# A nanobody against chlorophyllide reductase

The target is chlorophyllide reductase from Hyphomicrobiales, possibly just one domain of it.

Target sequence: MPFFHRKTALAIVGAAATLMQPFAATALPSTAKGQISVGQVMEMIEKADSSPTARQTLVAYVAGVGEAAGVMVDTIGNGGSRIVSCKNAFRLDTGSVRAALKTGAPRQSTWSETPATPLIVADMVKRAGCRIKN

Starting nanobody, numbered sequentially along the chain: QVQLVESGGGLVQAEGSLRLSCLVSGDIFLFAWMGWYRQAPGKQREFVARILSEEYIHYADSVRGRFTISKDNSKKTLYLQMGSLQPEDTAVYYCRLEDEEDYWGQGTQVTVSS

The predicted pose of the binder on its target:
Amino acid sequence: MPFFHRKTALAIVGAAATLMQPFAATALPSTAKGQISVGQVMEMIEKADSSPTARQTLVAYVAGVGEAAGVMVDTIGNGGSRIVSCKNAFRLDTGSVRAALKTGAPRQSTWSETPATPLIVADMVKRAGCRIKN
Amino acid sequence: QVQLVESGGGLVQAEGSLRLSCLVSGDIFLFAWMGWYRQAPGKQREFVARILSEEYIHYADSVRGRFTISKDNSKKTLYLQMGSLQPEDTAVYYCRLEDEEDYWGQGTQVTVSS
Repeated sequence: MPFFHRKTALAIVGAAATLMQPFAATALPSTAKGQISVGQVMEMIEKADSSPTARQTLVAYVAGVGEAAGVMVDTIGNGGSRIVSCKNAFRLDTGSVRAALKTGAPRQSTWSETPATPLIVADMVKRAGCRIKN
Repeated sequence: QVQLVESGGGLVQAEGSLRLSCLVSGDIFLFAWMGWYRQAPGKQREFVARILSEEYIHYADSVRGRFTISKDNSKKTLYLQMGSLQPEDTAVYYCRLEDEEDYWGQGTQVTVSS
């Protein structure tokens, strides 16, 4: 599974927010393994129009996911040859993220323990039409 | 080109077990949802199970607890372990790979006798 280790970077952000009053970013939980949960991402989406903090956090998260995936596709190779190629550029927006999460985690009762990022990436690479060269 | 070939179907007594396999061939990105669907005579095709990875597995309510989906990327094979089979499970079972072009196999017949 992903190499998150429940990294201190996420915990450090959570700890700083915990020292603040109620409604800090730590109000909705990450998964037990410290991964960003479907619940957290869906809350950022629901609050983006009314909360500048939620909107900024959502934008940073979505951009980070897309850029990291792009770096990995560009750098994964075999003897200098790229082994992953895609028909279309990677595209992420609030709509595609919401759809991917609802499709991959249709029962809201599971959201607090369901990691969000793999669902978003799987949908993004599907829409991009990616292939592995042999 | 991508092809999906199901195998493992057959005739089994009620309460029996079967394991279906779906072999994927061709150039394709394997981080994708794969699943099993089934179609009984005179009925619409219905969802059975789908998997992205061991952490992302969905089952239809009618098969939860009796069927287990799994995927072996090194063998490019999707599996469905079917236990506690009932006559209502009789259908043609189809493998699906969710890609931009959305691939389906030709199906394997499962018949559960009472």

All structures and binding effects described here come from computation, not from measurements at the bench.

## CDR1 and the strand at target C130–I132

The first mutant combines F29M and D99Q. In CDR1, F29 rests against target V125, C130 and I132, while D99 in CDR3 forms a salt bridge with target R131. The pair appears highly detrimental to predicted binding. No reliable pose emerges, and either the lost ring or the lost charge could be responsible.

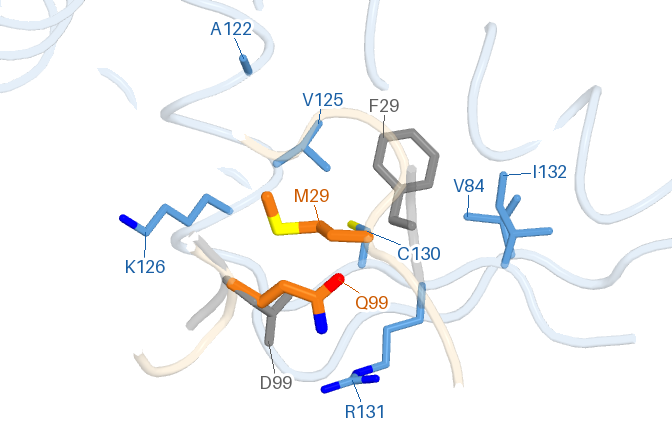
F29M and D99Q near target V125, C130, R131 and I132, with old side chains gray, new ones orange and target residues blue. Throughout, dashed lines are the polar contacts of just the one model drawn; the discussion ignores those that don't recur across predictions.

Next come F29W, at the same hydrophobic patch, and Y103Q, which replaces a CDR3 tyrosine hydrogen-bonded to target R131. They yield a binder predicted to grip far more firmly than the starting design, and both are carried forward. W29 keeps the phenylalanine's contacts and also reaches target V84, whereas Q103 only grazes R131. The larger indole probably covers the patch better, though the changes are not tested separately. Meanwhile, binder W33, E55 and E98 loosen from target L119, K33 and K126, respectively.

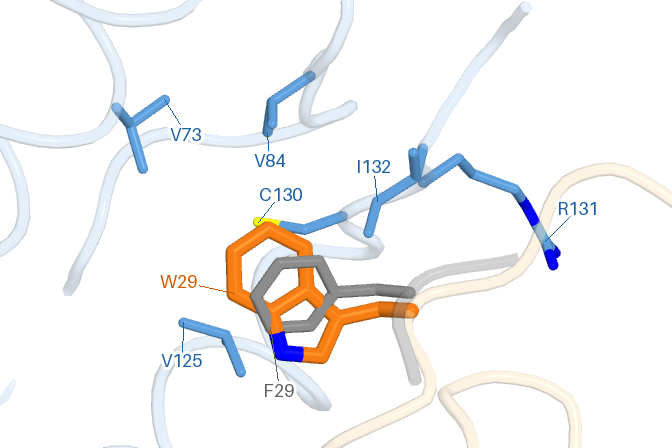
F29W beside target V84, V125, C130 and I132.

## CDR2 and the CDR3 carboxylates

R50L alters a CDR2 arginine that brushes target T103, and E100L a CDR3 glutamate that pairs with target K87 and lies against G129. This mutant falls far short of the best design so far in predicted binding. It cannot be placed with confidence. Leucine is presumably a poor partner for K87, but the loss of R50 may matter too.

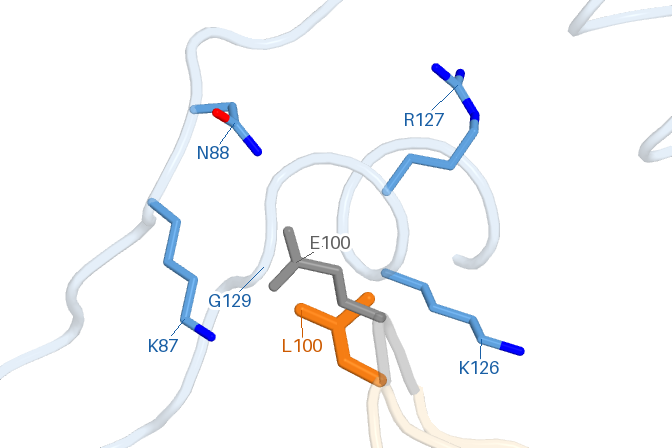
E100L near target K87, K126 and G129.

Y56F accompanies E101G. Y56 in CDR2 covers target T114, P115, P118 and L119 and hydrogen-bonds to the P115 backbone; E101 in CDR3 bridges target K87 and R131. In the prediction, these changes are very damaging. F56 keeps the packing without the hydrogen bond, G101 loses the salt bridges, and W29 slips from much of its patch. Glycine may both remove a useful charge and loosen the loop.

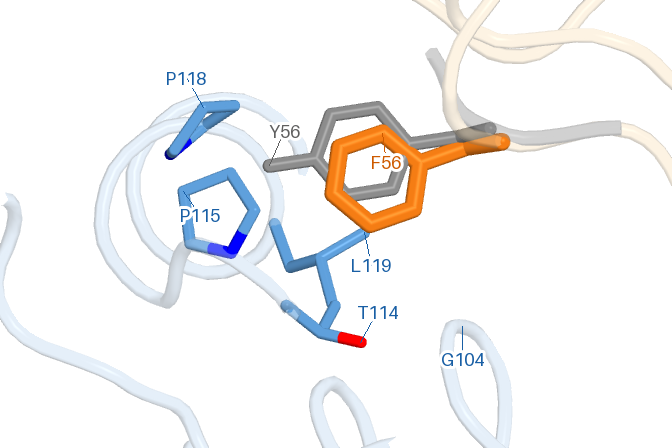
Y56F beside target T114, P115, P118 and L119.

L52M changes the CDR2 leucine touching target A122, and D99I removes the aspartate paired with target R131. The resulting binder is expected to hold much less firmly than the best design so far. M52 still meets A122, but I99 merely skims target K126. Binder D27 shifts from target I132 and K133 to pair with R131, and W29 leaves V84. The missing charge may be pulling CDR1 out of position.

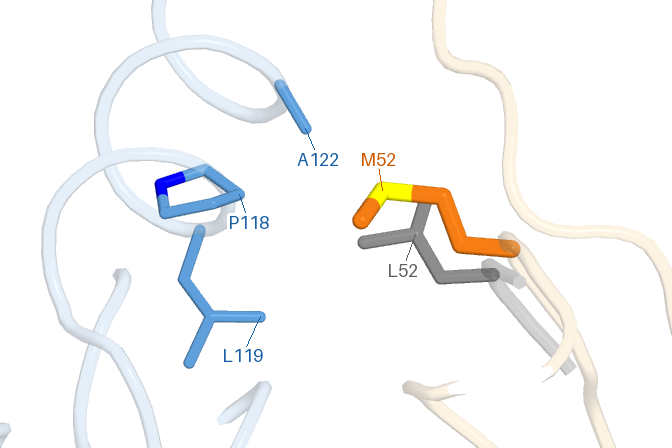
L52M beside target P118, L119 and A122.

R50Y and Y56V replace the arginine near target T103 and the ring spanning target T114 to L119. This mutant is computed to underperform the best design so far by a wide margin. Y50 finds no lasting partner, and V56 retains only target P115 and P118, probably being too short to cover the rest. W29 also moves off target V84 and V125.

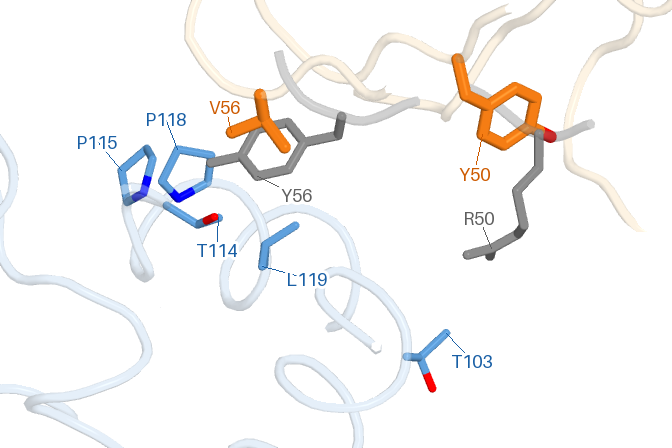
Y56V and R50Y with target T103, P115, P118 and L119.

## The helix at target P118–K126 and its neighbours

F31M changes a CDR1 ring lying on target P118 and A122, and E98V a CDR3 glutamate at the fringe of target K126. Together they appear strongly unfavorable for modelled binding. M31 keeps the ring's contacts and adds target V121, but V98 has no stable partner, and W29 is displaced from target V84 and V125. An added local contact seems not to compensate for disturbing the rest of CDR1.

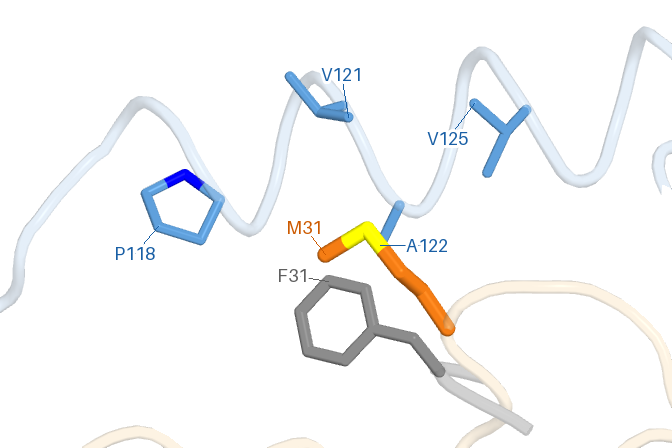
F31M against target P118, V121 and A122.

W29F restores the original residue at the patch around target V84 and V125, while E100D shortens the acid contacting target K87 and G129. The predicted grip is about as firm as that of the best design so far, and neither change is kept. F29 has only glancing contacts, but binder L30 moves onto target V125, C130 and I132. D100 retains the glutamate's partners and adds a salt bridge to target R131. These gains may offset the smaller ring.

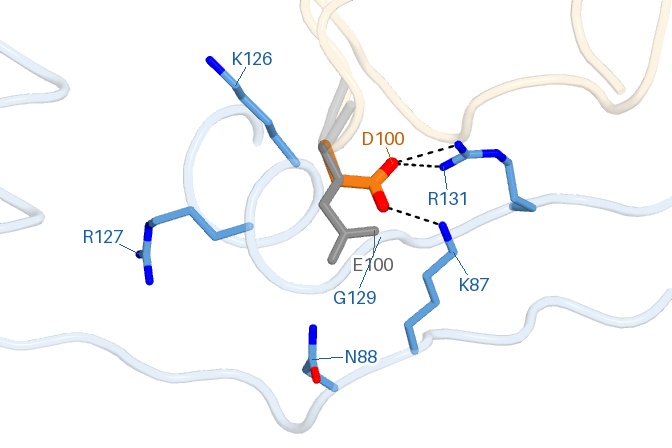
E100D among target K87, G129 and R131.

R50K keeps a positive charge near target T103, and D99N turns the acid paired with target R131 into an amide. This binder trails the best design so far in predicted binding. K50 touches T103 as lightly as arginine did, and N99 loses the salt bridge, although binder E98 regains its own with target K126. Asparagine is nearly the same shape as aspartate, which suggests that charge matters at 99.

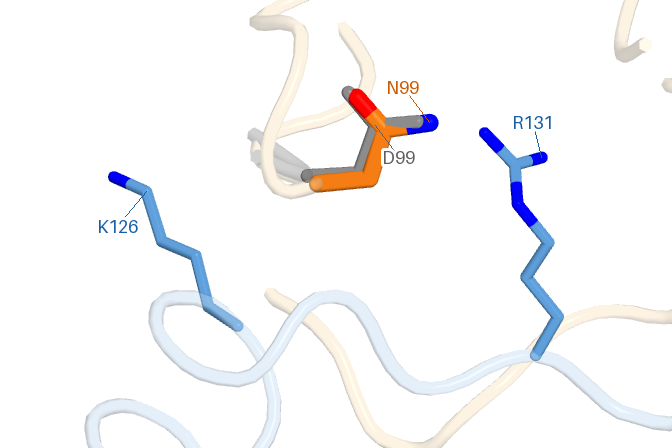
D99N near target K126 and R131.

F31Y adds a hydroxyl to the ring on target P118 and A122, and E98Y puts a ring where glutamate brushes target K126. The combination looks severely detrimental to computed binding. With no dependable pose, there are no contacts to explain why.

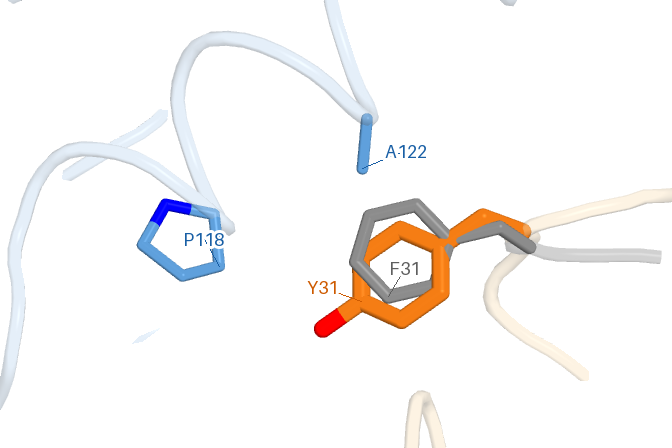
F31Y near target P118 and A122, laid onto the earlier design's pose.

E98D and E100D shorten two CDR3 acids, the first only loosely touching target K126, the second contacting target K87 and G129. They give a binder predicted to grip more firmly than the best design so far, and both are carried forward. D98 lies against K126 and forms a salt bridge with it, D100 again engages both K87 and R131, and binder W33 recovers target L119. The shorter side chains probably hold their charges at better distances from this basic patch, with less flexibility to give up.

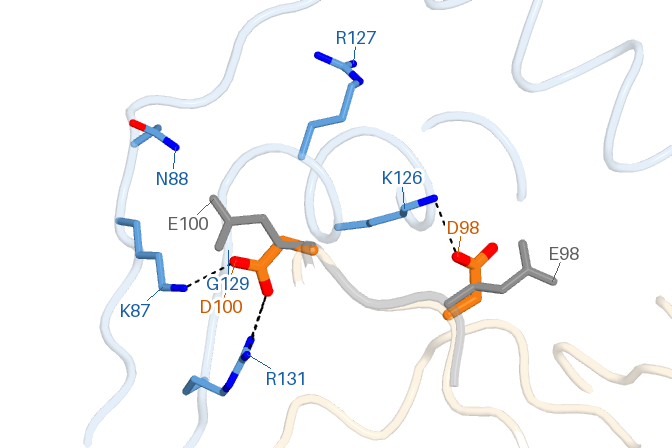
E100D and E98D with target K87, K126, G129 and R131.

## The flanks of CDR1 and CDR2

W33Q replaces a CDR1 tryptophan resting on target G104 and L119, and E55Q neutralizes a CDR2 glutamate that skims target K33 and P115. This mutant does far worse in predicted binding than the best design so far. Its position on the target is uncertain. Since E55 was only weakly engaged, losing the indole is the likelier cause.

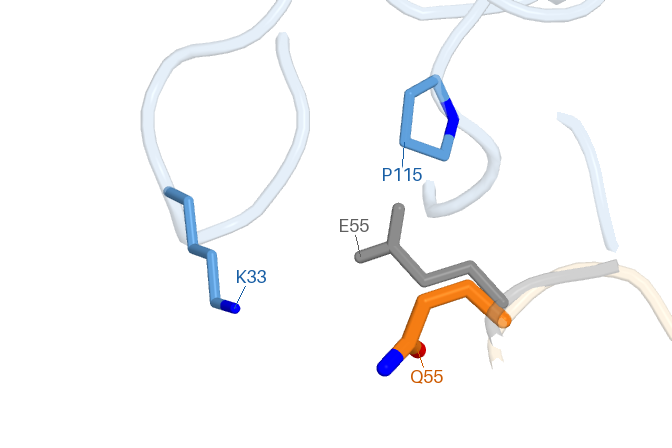
E55Q near target K33 and P115, laid onto the earlier design's pose.

I28F enlarges a CDR1 residue in light contact with target R131, I132 and N134, and L52I reshapes the leucine on target A122. The changes appear inconsequential for predicted binding and are not kept. F28 makes a backbone-to-backbone hydrogen bond with I132, while I52 only grazes target L119 and A122. A small gain and a small loss may cancel.

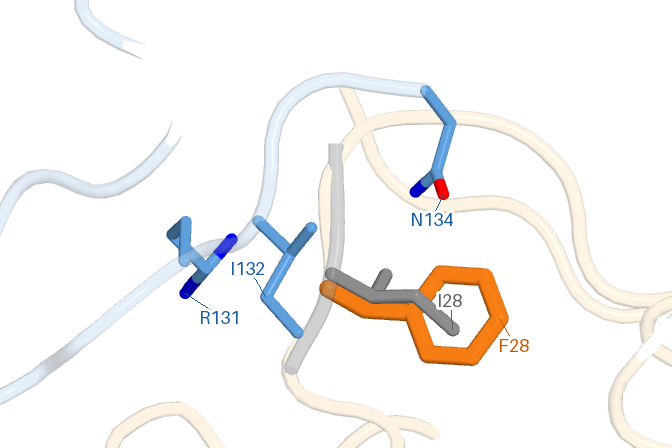
I28F beside target R131, I132 and N134.

D27G is paired with E55Y. D27 in CDR1 lies along target I132 and K133, hydrogen-bonding through its own backbone to R131 and also to the backbone of N134; E55 sits loosely by target K33 and P115. The modelled grip is weaker than that of the best design so far. G27 keeps only faint contacts, Y55 has no consistent partner, and W29 loses target V84, V125 and I132. D27 may therefore help hold the tryptophan in place.

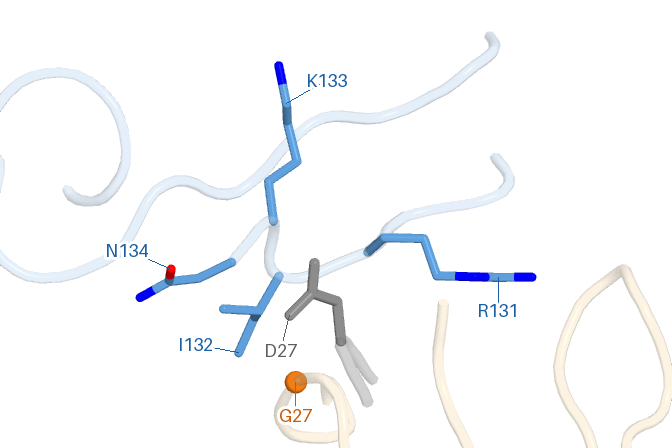
D27G alongside target R131, I132, K133 and N134.

## The surface around target P115

F31W enlarges the ring on target P118 and A122, while Y56F removes the hydroxyl from the tyrosine hydrogen-bonded to target P115. This binder roughly matches the best design so far in predicted binding, and is not adopted. W31 keeps its packing and gains a hydrogen bond to the P118 backbone. F56 loses its hydrogen bond and target T114, and binder W33 leaves L119, though E55 regains its salt bridge to target K33. The hydroxyl at 56 seems dispensable when other contacts compensate.

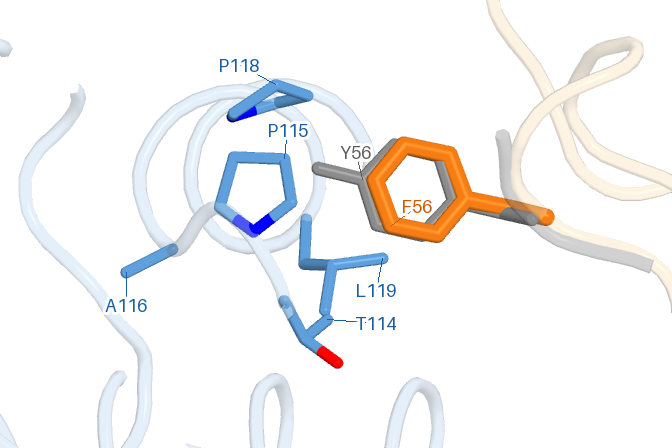
Y56F against target P115, P118 and L119.

Y56F recurs at that site with G26D, which replaces a CDR1 glycine just touching target N134. This pairing appears detrimental to predicted binding. F56 packs as tyrosine did, minus the hydrogen bond. The D26 backbone bonds to N134, but binder D27 loses its bond to target R131, and W29 leaves V84 and V125. Glycine may permit a loop shape that aspartate disturbs, though the missing hydroxyl could contribute.

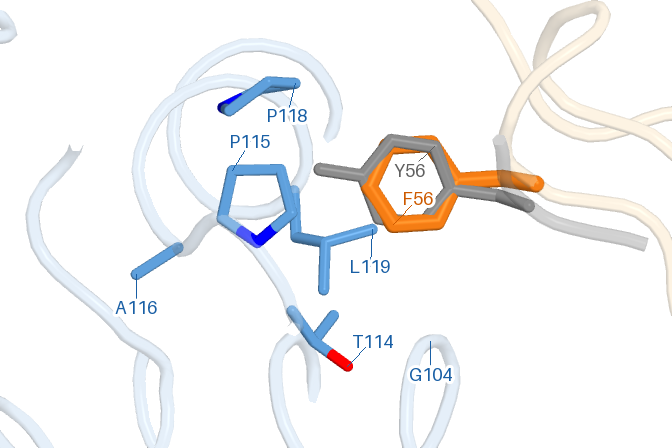
Y56F over target T114, P115, P118 and L119.

Y56R puts a charge in place of the ring over target P115 and L119, and D100S removes the acid bridging target K87 and R131. The mutant is expected to hold far less firmly than the best design so far. No convincing pose is found. Both changes make the binder more positive, which plausibly suits this site poorly.

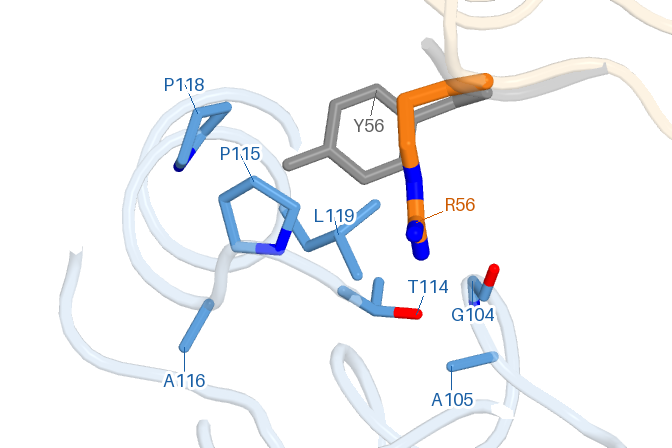
Y56R near target P115, P118 and L119, laid onto the earlier design's pose.

G26R, at the glycine beside target N134, joins Y56R at the tyrosine over target P115. This binder lags far behind the best design so far in predicted binding. It too lacks a trustworthy pose. Y56R is common to both arginine mutants, suggesting that this largely nonpolar surface disfavors it, although it is never tested alone.

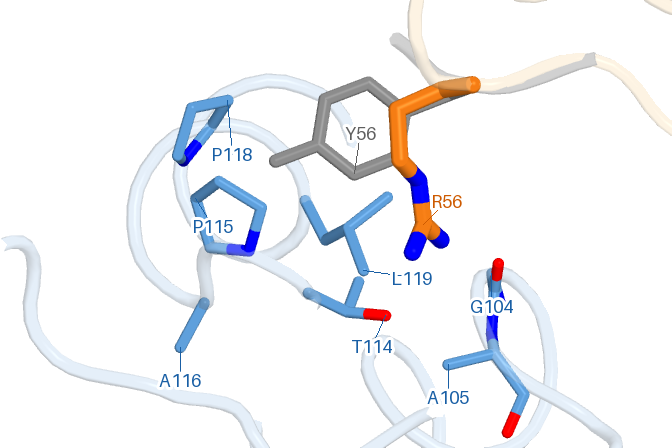
Y56R by target T114, P115 and L119, laid onto the earlier design's pose.

## What this target wants from a binder

The best design overall carries F29W, E98D, E100D and Y103Q. It is predicted to bind far better than the starting nanobody, with a confidently modelled interface.

Final sequence: QVQLVESGGGLVQAEGSLRLSCLVSGDIWLFAWMGWYRQAPGKQREFVARILSEEYIHYADSVRGRFTISKDNSKKTLYLQMGSLQPEDTAVYYCRLDDDEDQWGQGTQVTVSS

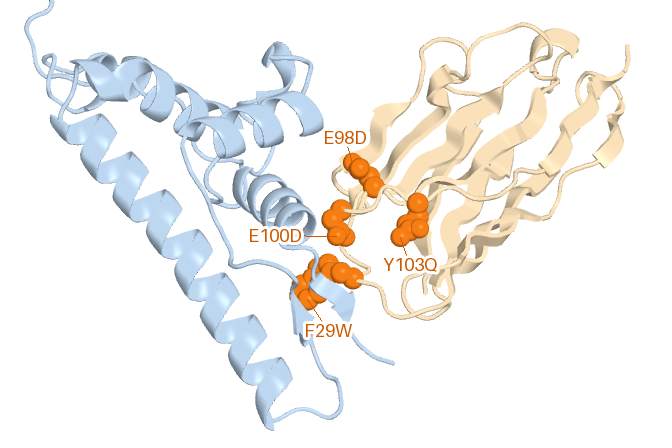
The whole final complex, with the target pale blue, the binder pale orange and side chains that differ from the start as orange spheres.

The predictions favor aromatic side chains on the target's nonpolar surfaces. Tryptophan at binder position 29 covers target V84, V125, C130 and I132, with D27 alongside, bonded to the target's C-terminal segment. Along the target helix, F31 meets P118 and A122, L52 meets A122, W33 meets G104 and L119, and Y56 spans T114, P115, P118 and L119. Binder R50 and H58 add hydrogen bonds to the backbone of target T103 and G104. Tryptophan at 31 with phenylalanine at 56 seems tolerated, as does phenylalanine at 28 with isoleucine at 52.

They also favor an acidic CDR3 facing the target's basic patch: D98 for K126, D99 for R131, and D100 and E101 for K87 and R131. Aspartate looks preferable to glutamate when placed at both 98 and 100.

The predictions argue against neutralizing any of those acids, putting valine or arginine at 56, or replacing G26, D27, W33 or R50. They also disfavor changes that draw W29 off its patch, even when a new contact forms elsewhere. Because every mutant carries two changes, these preferences for individual positions remain inferences.